Scientist: The target is the KH type-2 domain of small ribosomal subunit protein uS3 from Desulfovibrio desulfuricans.

Target sequence: IRAFVKKLLYHAGLSKIEIERAGGKVRLILSTARPGIVIGRKGVEIEKLRNDLRQKFGREFSLEVNEIR

Starting antibody Fv, numbered sequentially along each chain: VH: QVQLVQSGAEVKKPGASVKVSCKASGYTFTDYFTHWVRQAPGQGLEWMGYILSKAGLIKYNEKFRGKATMTSDTSASTAYMELSSLRSDDTAVYYCARAEDVESAMDYWGQGTTVTVSS VL: DIVMTQSPSTLSASVGDRVTITCKASQDVDDGLAWYQQKPGKAPKLLISDASTLQSGVPSRFSGSGSGTEFTLTISSLQPDDFATYFCQQYESEPETFGQGTKLEIK

The predicted pose of the binder on its target:
């Protein structure tokens, strides 16, 4: 999971990827200086990420994007 | 027209949980961020976080992480917020509101749901 | 957290007056600032977004200005419907934060 996300988003300026597993759910916490680039206008880019993750791993992910100062 | 309709008022005892609903109509629910904002009696407004259902994107204000759980049902155009381990200082009006983008104002609000926590 | 400080906390005015409410941010929020109106028992209503953009359906007597750390909401000719509490809100940085409110009362 971490390697796949790093490959997809490294060019988008990700600094950190945290993966949490609780109750059969997987949550990804993406840390970036530019949250707007990762999320995209109207959430288009982050929606694409969720769809790519679903296709690759066959499961739904919860996503969170944090701004790093 | 654009409308957000919230579930009715709740009275709870300390330690209980409550789940507030926010049903959207008049727009494509999945294209908008749904925010949650609270207002304690006689107080100002406090941002709790947002959800974008089409992306599974959820952001919490760290103050409410672990207290609040935001979910959605895309097929019902409904956002939910569950508050756990209620205390008397959780007594407030809870609003849902929509925003077009992550850095946008909240242009339409639900009518609010009063949650009262008392012994 | 970015602290939003409104002044004054309470403002008494008469119908027809020009009123100005100020909002100061503890850090630069560029133009990521909104103004809301709230009446007792009602949800907030968006008036101004992006510091100066008037929301559709809001009377033109409302205007917003400013950028960075200091913002103003101006009502050019106060009407009876304008007596309410006004909040500013920044959405440039997480967590999003609101000012403490300004209550506009009839004199």
């Amino acid at each position: 999971i971490r390697a796949f996300v790093k490959k997809l988003l490294y060019h988008a300026g990700l600094s950190k990827i945290e993966i949490e597993r609780a109750g059969g759910k997987v949550r990804l916490i993406l840390s970036t200086a530019r949250p707007g680039i990762v999320i995209g206008r109207k959430g288009v880019e982050i929606e694409k990420l969720r769809n790519d993750l679903r296709q690759k791993f066959g499961r739904e992910f919860s996503l969170e994007v944090n701004e790093i100062r | 027209q654009v409308q957000l309709v919230q579930s009715g008022a709740e009275v709870k005892k300390p330690g209980a949980s409550v789940k507030v609903s926010c049903k959207a109509s008049g727009y494509t629910f999945t294209d908008y961020f749904t925010h949650w904002v609270r207002q304690a009696p006689g107080q100002g407004l406090e941002w709790m976080g947002y959800i974008l259902s089409k992306a599974g994107l959820i952001k919490y204000n760290e103050k409410f992480r672990g207290k609040a759980t935001m979910t959605s049902d895309t097929s019902a155009s409904t956002a939910y917020m569950e508050l756990s381990s209620l205390r008397s200082d959780d007594t407030a009006v809870y609003y849902c509101a929509r925003a077009e983008d992550v850095e946008s104002a909240m242009d339409y609000w639900g009518q609010g749901t009063t949650v009262t926590v008392s012994s | 957290d970015i602290v939003m400080t409104q002044s004054p906390s309470t403002l008494s005015a008469s119908v027809g007056d020009r009123v100005t409410i100020t909002c100061k941010a503890s850090q630069d929020v560029d133009d990521g600032l909104a103004w809301y109106q709230q009446k007792p028992g009602k949800a907030p209503k968006l008036l101004i977004s992006d510091a100066s953009t008037l929301q559709s359906g809001v009377p033109s007597r409302f205007s917003g200005s400013g950028s960075g750390t200091e913002f103003t909401l101006t009502i050019s000719s106060l009407q009876p419907d304008d007596f309410a509490t006004y909040f500013c809100q920044q959405y440039e940085s997480e967590p999003e934060t609101f000012g403490q409110g300004t209550k506009l009362e009839i004199k």

Colleague: Every structure and binding outcome we discuss is computed rather than measured.

Scientist: The first mutant is VH S53E, in CDR-H2. The serine's backbone hydrogen-bonds to target R50. What does glutamate do?

Colleague: Predicted binding is essentially unchanged, so the starting design remains the incumbent, our best so far. VH E53 makes the same bond, presumably because a backbone contact depends little on the side chain.

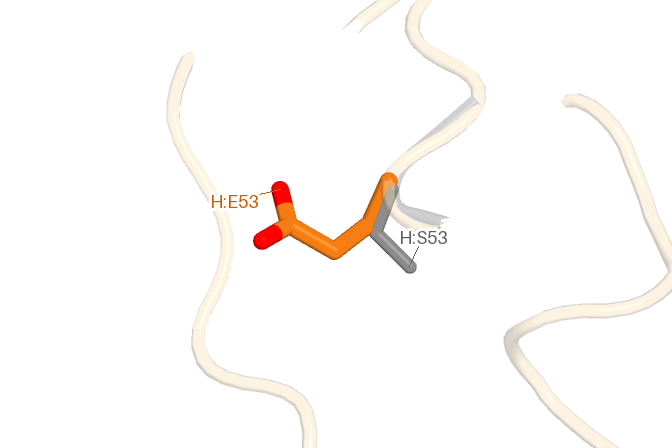
VH S53E, old side chain gray and new one orange; target residues, blue in other close-ups, are too distant to appear. Here and below, any dashes link polar atoms that lie close in one sampled model; the text goes by what most predictions agree on, which may be fewer bonds.

Scientist: Next door, VH K54 rests against target G43 and E47, forms a salt bridge with E47, and hydrogen-bonds to the K42 backbone. Its own backbone bonds to target R50. How does VH K54F fare?

Colleague: It is a far poorer predicted binder, and we keep the lysine. The antibody no longer has a reliable placement on the target. Phenylalanine offers neither a positive charge nor a side-chain hydrogen bond, which probably accounts for the loss.

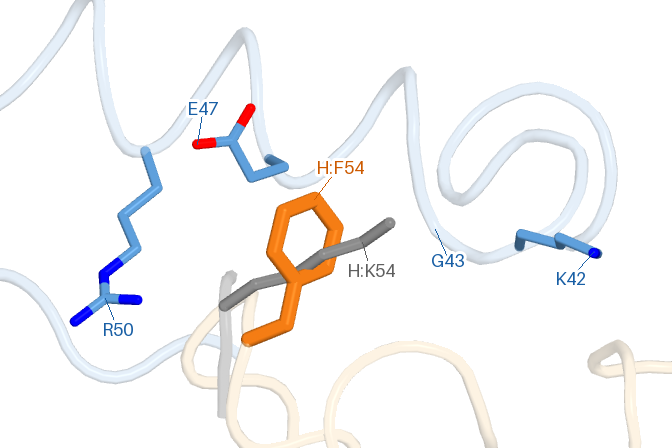
VH K54F with target K42, G43, E47 and R50.

Scientist: VH A55 sits against I46 and E47 on a target helix. What about VH A55Y?

Colleague: That swap is predicted to diminish binding sharply and is dropped. No dependable complex emerges, but I suspect that a space suited to a methyl group cannot hold an aromatic ring.

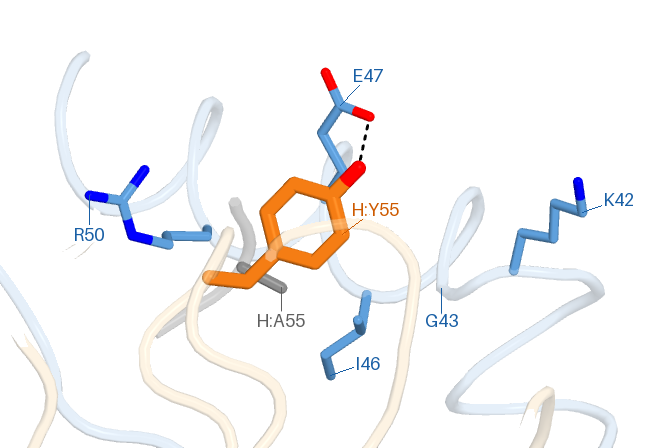
VH A55Y beside target I46, E47 and their neighbors.

Scientist: Still in CDR-H2, VH L57 nestles among target I39, I46, L63, E64 and V65. What happens with VH L57F?

Colleague: We get a much poorer predicted binder, so leucine stays. The binding arrangement becomes uncertain. Both side chains are hydrophobic, like most of this patch, so the likely problem is fitting a larger, flat ring where a branched chain sat.

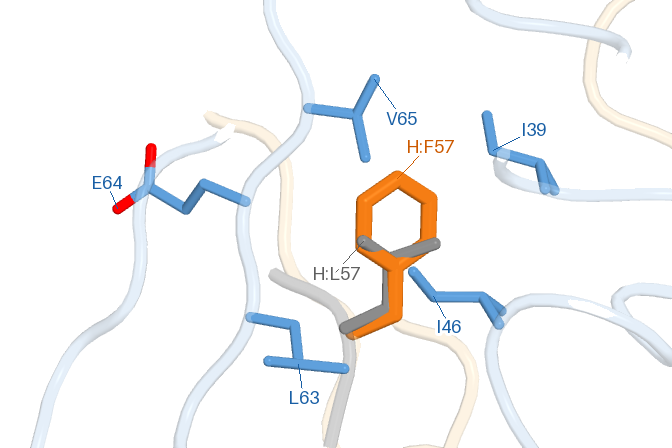
VH L57F among target I39, I46, L63, E64 and V65.

Scientist: In CDR-L3, VL E94 only grazes target V65 and E67. How does VL E94Q compare?

Colleague: It is predicted to boost binding and becomes the incumbent. VL Q94 makes a backbone hydrogen bond to target E67, and VL S93 gains a hydrogen bond to that same residue. Glutamine keeps roughly the shape of glutamate without the charge, so relief of repulsion may let the loop settle beside the acidic E67.

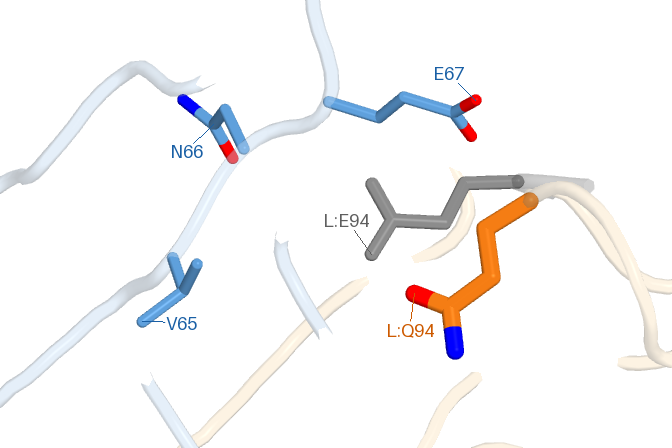
VL E94Q with target V65, N66 and E67.

Scientist: Now a mutant combines VH F33L, G56S, V102K and E103A. VH F33, in CDR-H1, brushes target I39 and G43, and VH G56 pairs backbones with target L63. In CDR-H3, VH V102 leans on target I39, while VH E103 has no lasting contact. What follows?

Colleague: Together they are predicted to diminish binding greatly, and none is kept. There is no trustworthy complex to inspect. Placing lysine against hydrophobic target I39 could be costly, but no swap can be singled out.

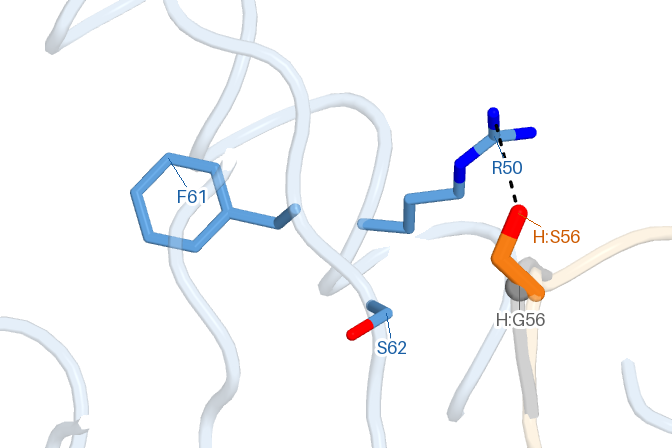
VH G56S, from the combined mutant, near target R50, F61 and S62.

Scientist: Suppose only that glycine changes, with its backbone hydrogen bond to target L63. What does VH G56N give?

Colleague: A better predicted binder, which takes over as incumbent with VL E94Q retained. VH N56 preserves the backbone pairing, lies against target R50 and S62, and hydrogen-bonds to the target F61 backbone. VH K54 also regains its starting contact with target G43. The amide side chain seems to use surface that glycine cannot reach.

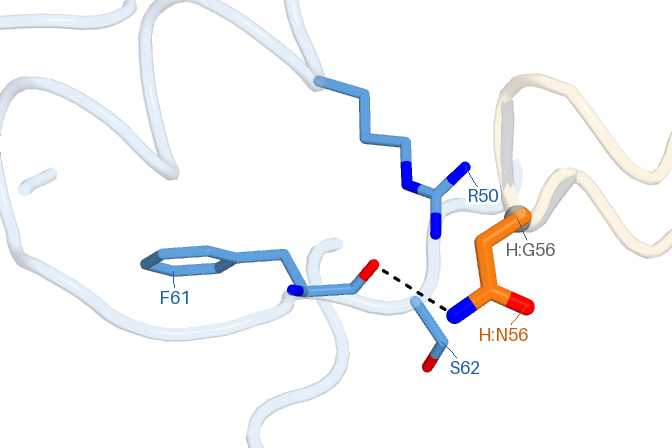
VH G56N with target R50, F61 and S62.

Scientist: Consider VH K54Y, A55K, L57H and V102M together. The lysine and alanine both meet target E47, the leucine covers the patch around target I46 and L63, and the valine touches target I39.

Colleague: This is a far poorer predicted binder, and the incumbent stands. Its position on the target is unresolved. Losing the salt bridge, enlarging the alanine and making the leucine site polar could each contribute.

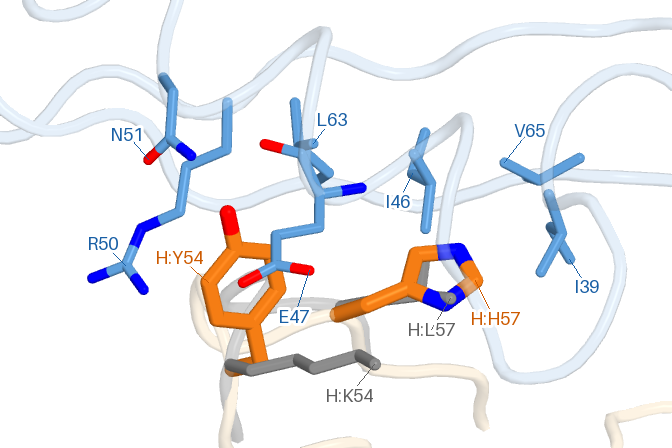
VH K54Y and L57H, overlaid on the earlier design's pose, with target residues including I39, I46, E47 and L63.

Scientist: In the incumbent's CDR-H3, VH E100 lies against target K42. What is the effect of VH E100P?

Colleague: The swap is predicted to diminish binding, so it is left behind. Proline makes only glancing contact with target K42. Removing a negative charge near that lysine may matter, and proline could also constrain the loop.

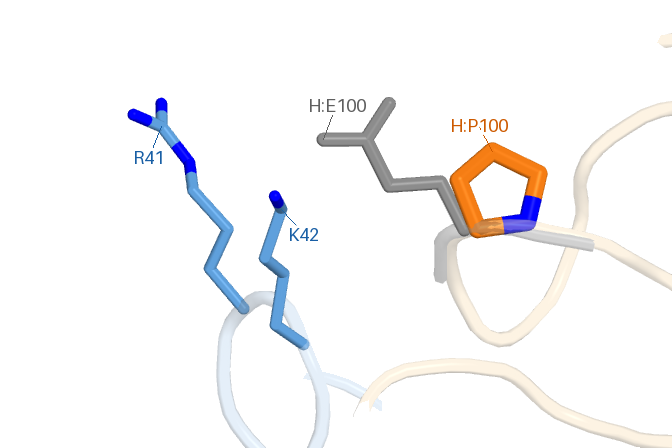
VH E100P beside target R41 and K42.

Scientist: Back at VH A55, against target I46 and E47, how does VH A55T do?

Colleague: It makes a much poorer predicted binder, and alanine stays. Again no reliable arrangement appears. Since threonine is far smaller than tyrosine and fares similarly, I infer very little spare room against this helix.

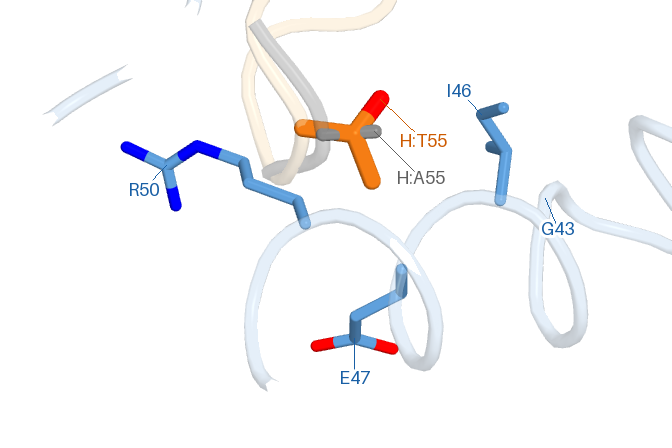
VH A55T with target G43, I46, E47 and R50.

Scientist: Another mutant joins VH Y32I and K54N with VL S93D and Q94L. VH Y32 skims target K42, and VH K54 bridges to target E47. VL S93 hydrogen-bonds to target E67, which VL Q94 touches lightly in this incumbent. What is predicted?

Colleague: The set is predicted to diminish binding severely and is discarded. The complex is too uncertain to read contacts from. The missing lysine and a new acid near target E67 are plausible causes, though neither is isolated here.

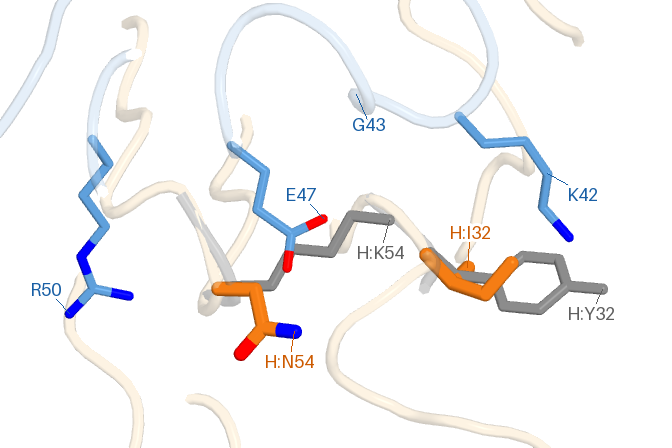
VH K54N and Y32I, overlaid on the earlier design's pose, with target K42, G43, E47 and R50.

Scientist: VH E103 has no consistent partner on the target. What comes of VH E103Q?

Colleague: It is about as good a predicted binder as the incumbent, which stays. Glutamine finds no partner either. The backbone bond from VH S53 to target R50 disappears, apparently at little cost.

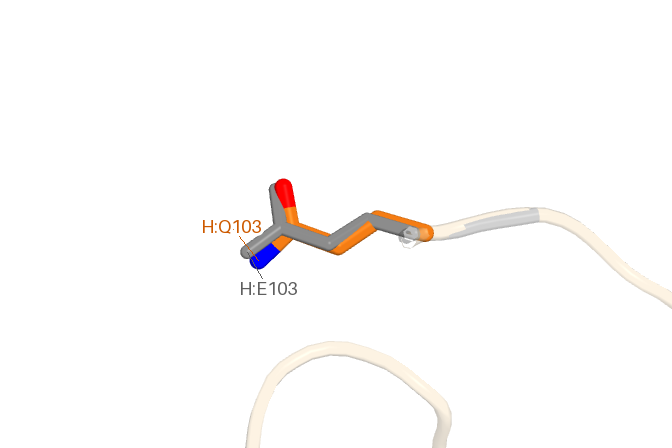
VH E103Q, with no target residue near enough to draw.

Scientist: And VH E100V, replacing the glutamate that rests against target K42?

Colleague: That mutant is a poorer predicted binder and is not adopted. Valine still lies against target K42, so the contacts do not explain the drop. Like proline, it removes a negative charge beside a lysine, a possible shared cause.

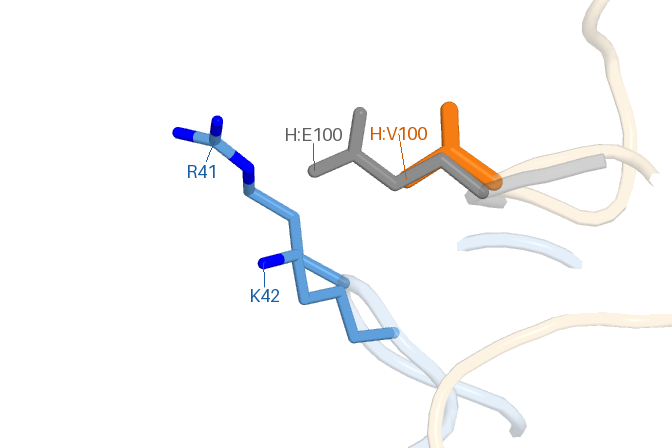
VH E100V beside target R41 and K42.

Scientist: What if VH E100V and E103Q come with VL D30K and D31N, in CDR-L1? Of the old residues, only VH E100 steadily touches the target, at K42.

Colleague: The combination is predicted to boost binding, and all four swaps enter the incumbent. VH V100 keeps the target K42 contact, VH Q103 brushes target G36, and neither new VL residue holds a contact. Separately, VH E100V is unfavorable and VH E103Q neutral, so the gain seems to need the VL swaps or an interplay within the set. Every swap removes an acid, so overall charge may matter, but the contacts offer no clear explanation.

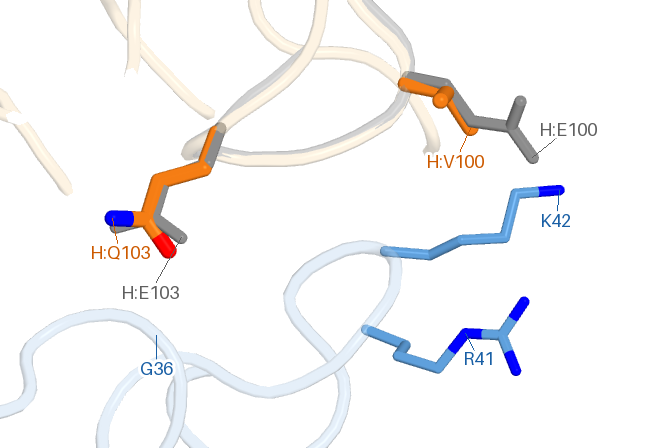
VH E100V and E103Q with target G36, R41 and K42.

Scientist: Take VH L52Q, K54H and A55M with VL Q94P. VH L52 grazes target G43 and I46, while VH K54 and A55 meet target E47 and its surroundings. VL Q94 now makes backbone hydrogen bonds to target E67 and R69. How does it go?

Colleague: The result is a far poorer predicted binder, leaving the incumbent in place. No convincing placement emerges. The mutant alters VH K54 and A55, both sensitive on their own, and proline lacks a backbone NH to donate, so several causes are possible.

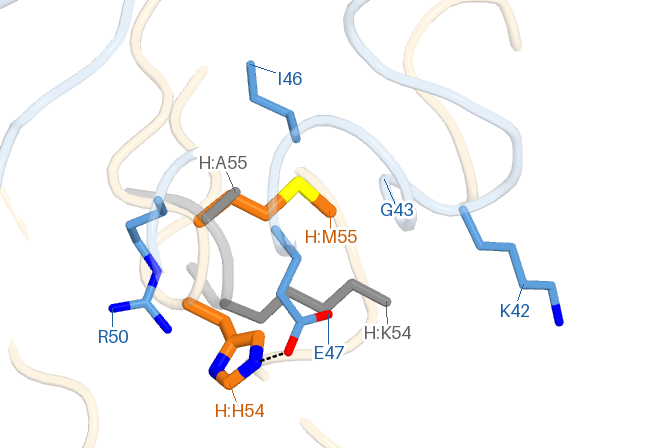
VH A55M and K54H near target K42, G43, I46, E47 and R50.

Scientist: What about VH L52M alone, where the CDR-H2 leucine lightly touches target G43 and I46?

Colleague: Methionine is predicted to diminish binding, so leucine is retained. The light contacts shift to target K42 and G43, and VH K54 stops resting against G43. The longer, more flexible side chain may disturb how the loop sits.

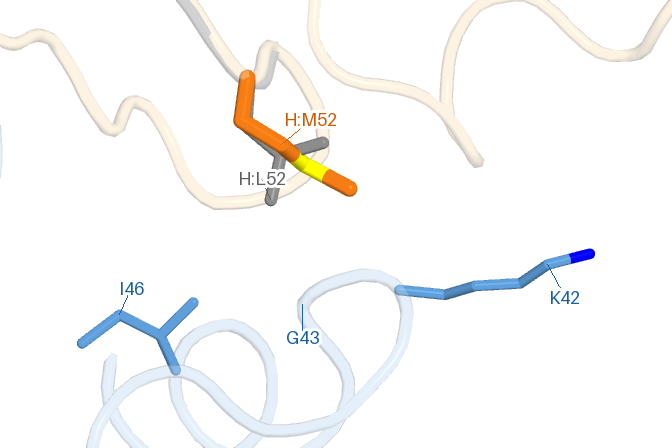
VH L52M with target K42, G43 and I46.

Scientist: VH Q103 just reaches target G36. What does VH Q103D do?

Colleague: Predicted binding stays about level, and the incumbent keeps glutamine. VH D103 forms a salt bridge with target R41, and VH D101 gains one with it too. The cost of stripping water from these charges may offset their attraction.

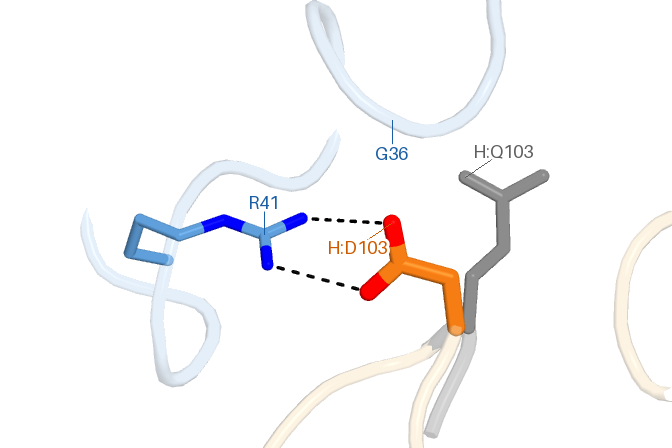
VH Q103D with target G36 and R41.

Scientist: VH I58, in CDR-H2, shares a backbone-to-backbone hydrogen bond with target L63. How does VH I58V compare?

Colleague: It is neither a better nor a poorer predicted binder, so isoleucine remains. Valine preserves the bond, suggesting that the extra methyl group contributes little.

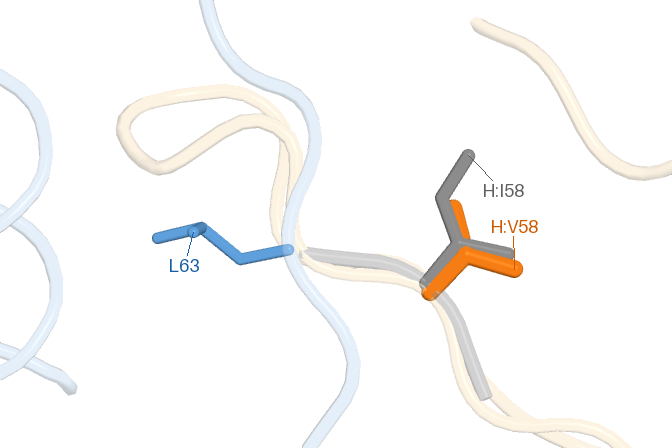
VH I58V beside target L63.

Scientist: Which design is best overall?

Colleague: The incumbent carrying VH G56N, E100V and E103Q with VL D30K, D31N and E94Q. It is a far better predicted binder than the start, with a confidently modelled interface.

Final design: VH: QVQLVQSGAEVKKPGASVKVSCKASGYTFTDYFTHWVRQAPGQGLEWMGYILSKANLIKYNEKFRGKATMTSDTSASTAYMELSSLRSDDTAVYYCARAVDVQSAMDYWGQGTTVTVSS VL: DIVMTQSPSTLSASVGDRVTITCKASQDVKNGLAWYQQKPGKAPKLLISDASTLQSGVPSRFSGSGSGTEFTLTISSLQPDDFATYFCQQYESQPETFGQGTKLEIK

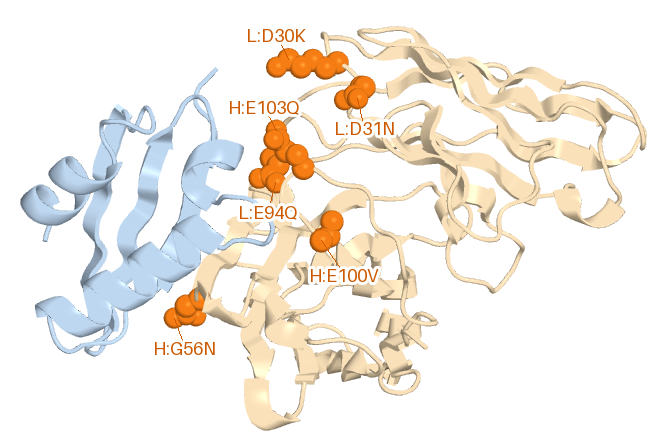
The whole final complex, target pale blue and binder pale orange, with side chains that differ from the start as orange spheres.

Scientist: So what does this target want from a binder?

Colleague: The predictions favor an interface centered on CDR-H2. That means lysine at VH 54 to pair with target E47, a tiny alanine at VH 55 against the helix, and leucine at VH 57 on the hydrophobic patch of target I39, I46, L63 and V65. The backbones of VH 56 and 58 pair with the target strand at L63. Asparagine at VH 56 adds side-chain contacts, while isoleucine and valine both serve at VH 58.

Around that core, CDR-H3 meets target K42 through VH V100 and D101, and target I39 through VH V102. Valine at VH 100 is favored only with its accompanying swaps. In CDR-L3, neutral glutamine is preferred to glutamate at VL 94, joining VL S93 in hydrogen bonds to target E67 and R69.

The predictions argue against replacing VH K54, enlarging VH A55, or putting a ring at VH 57 or methionine at VH 52. Extra salt bridges to target R41 bring no evident predicted gain, so the priority is to preserve the close fit of CDR-H2 and keep acids away from target E67.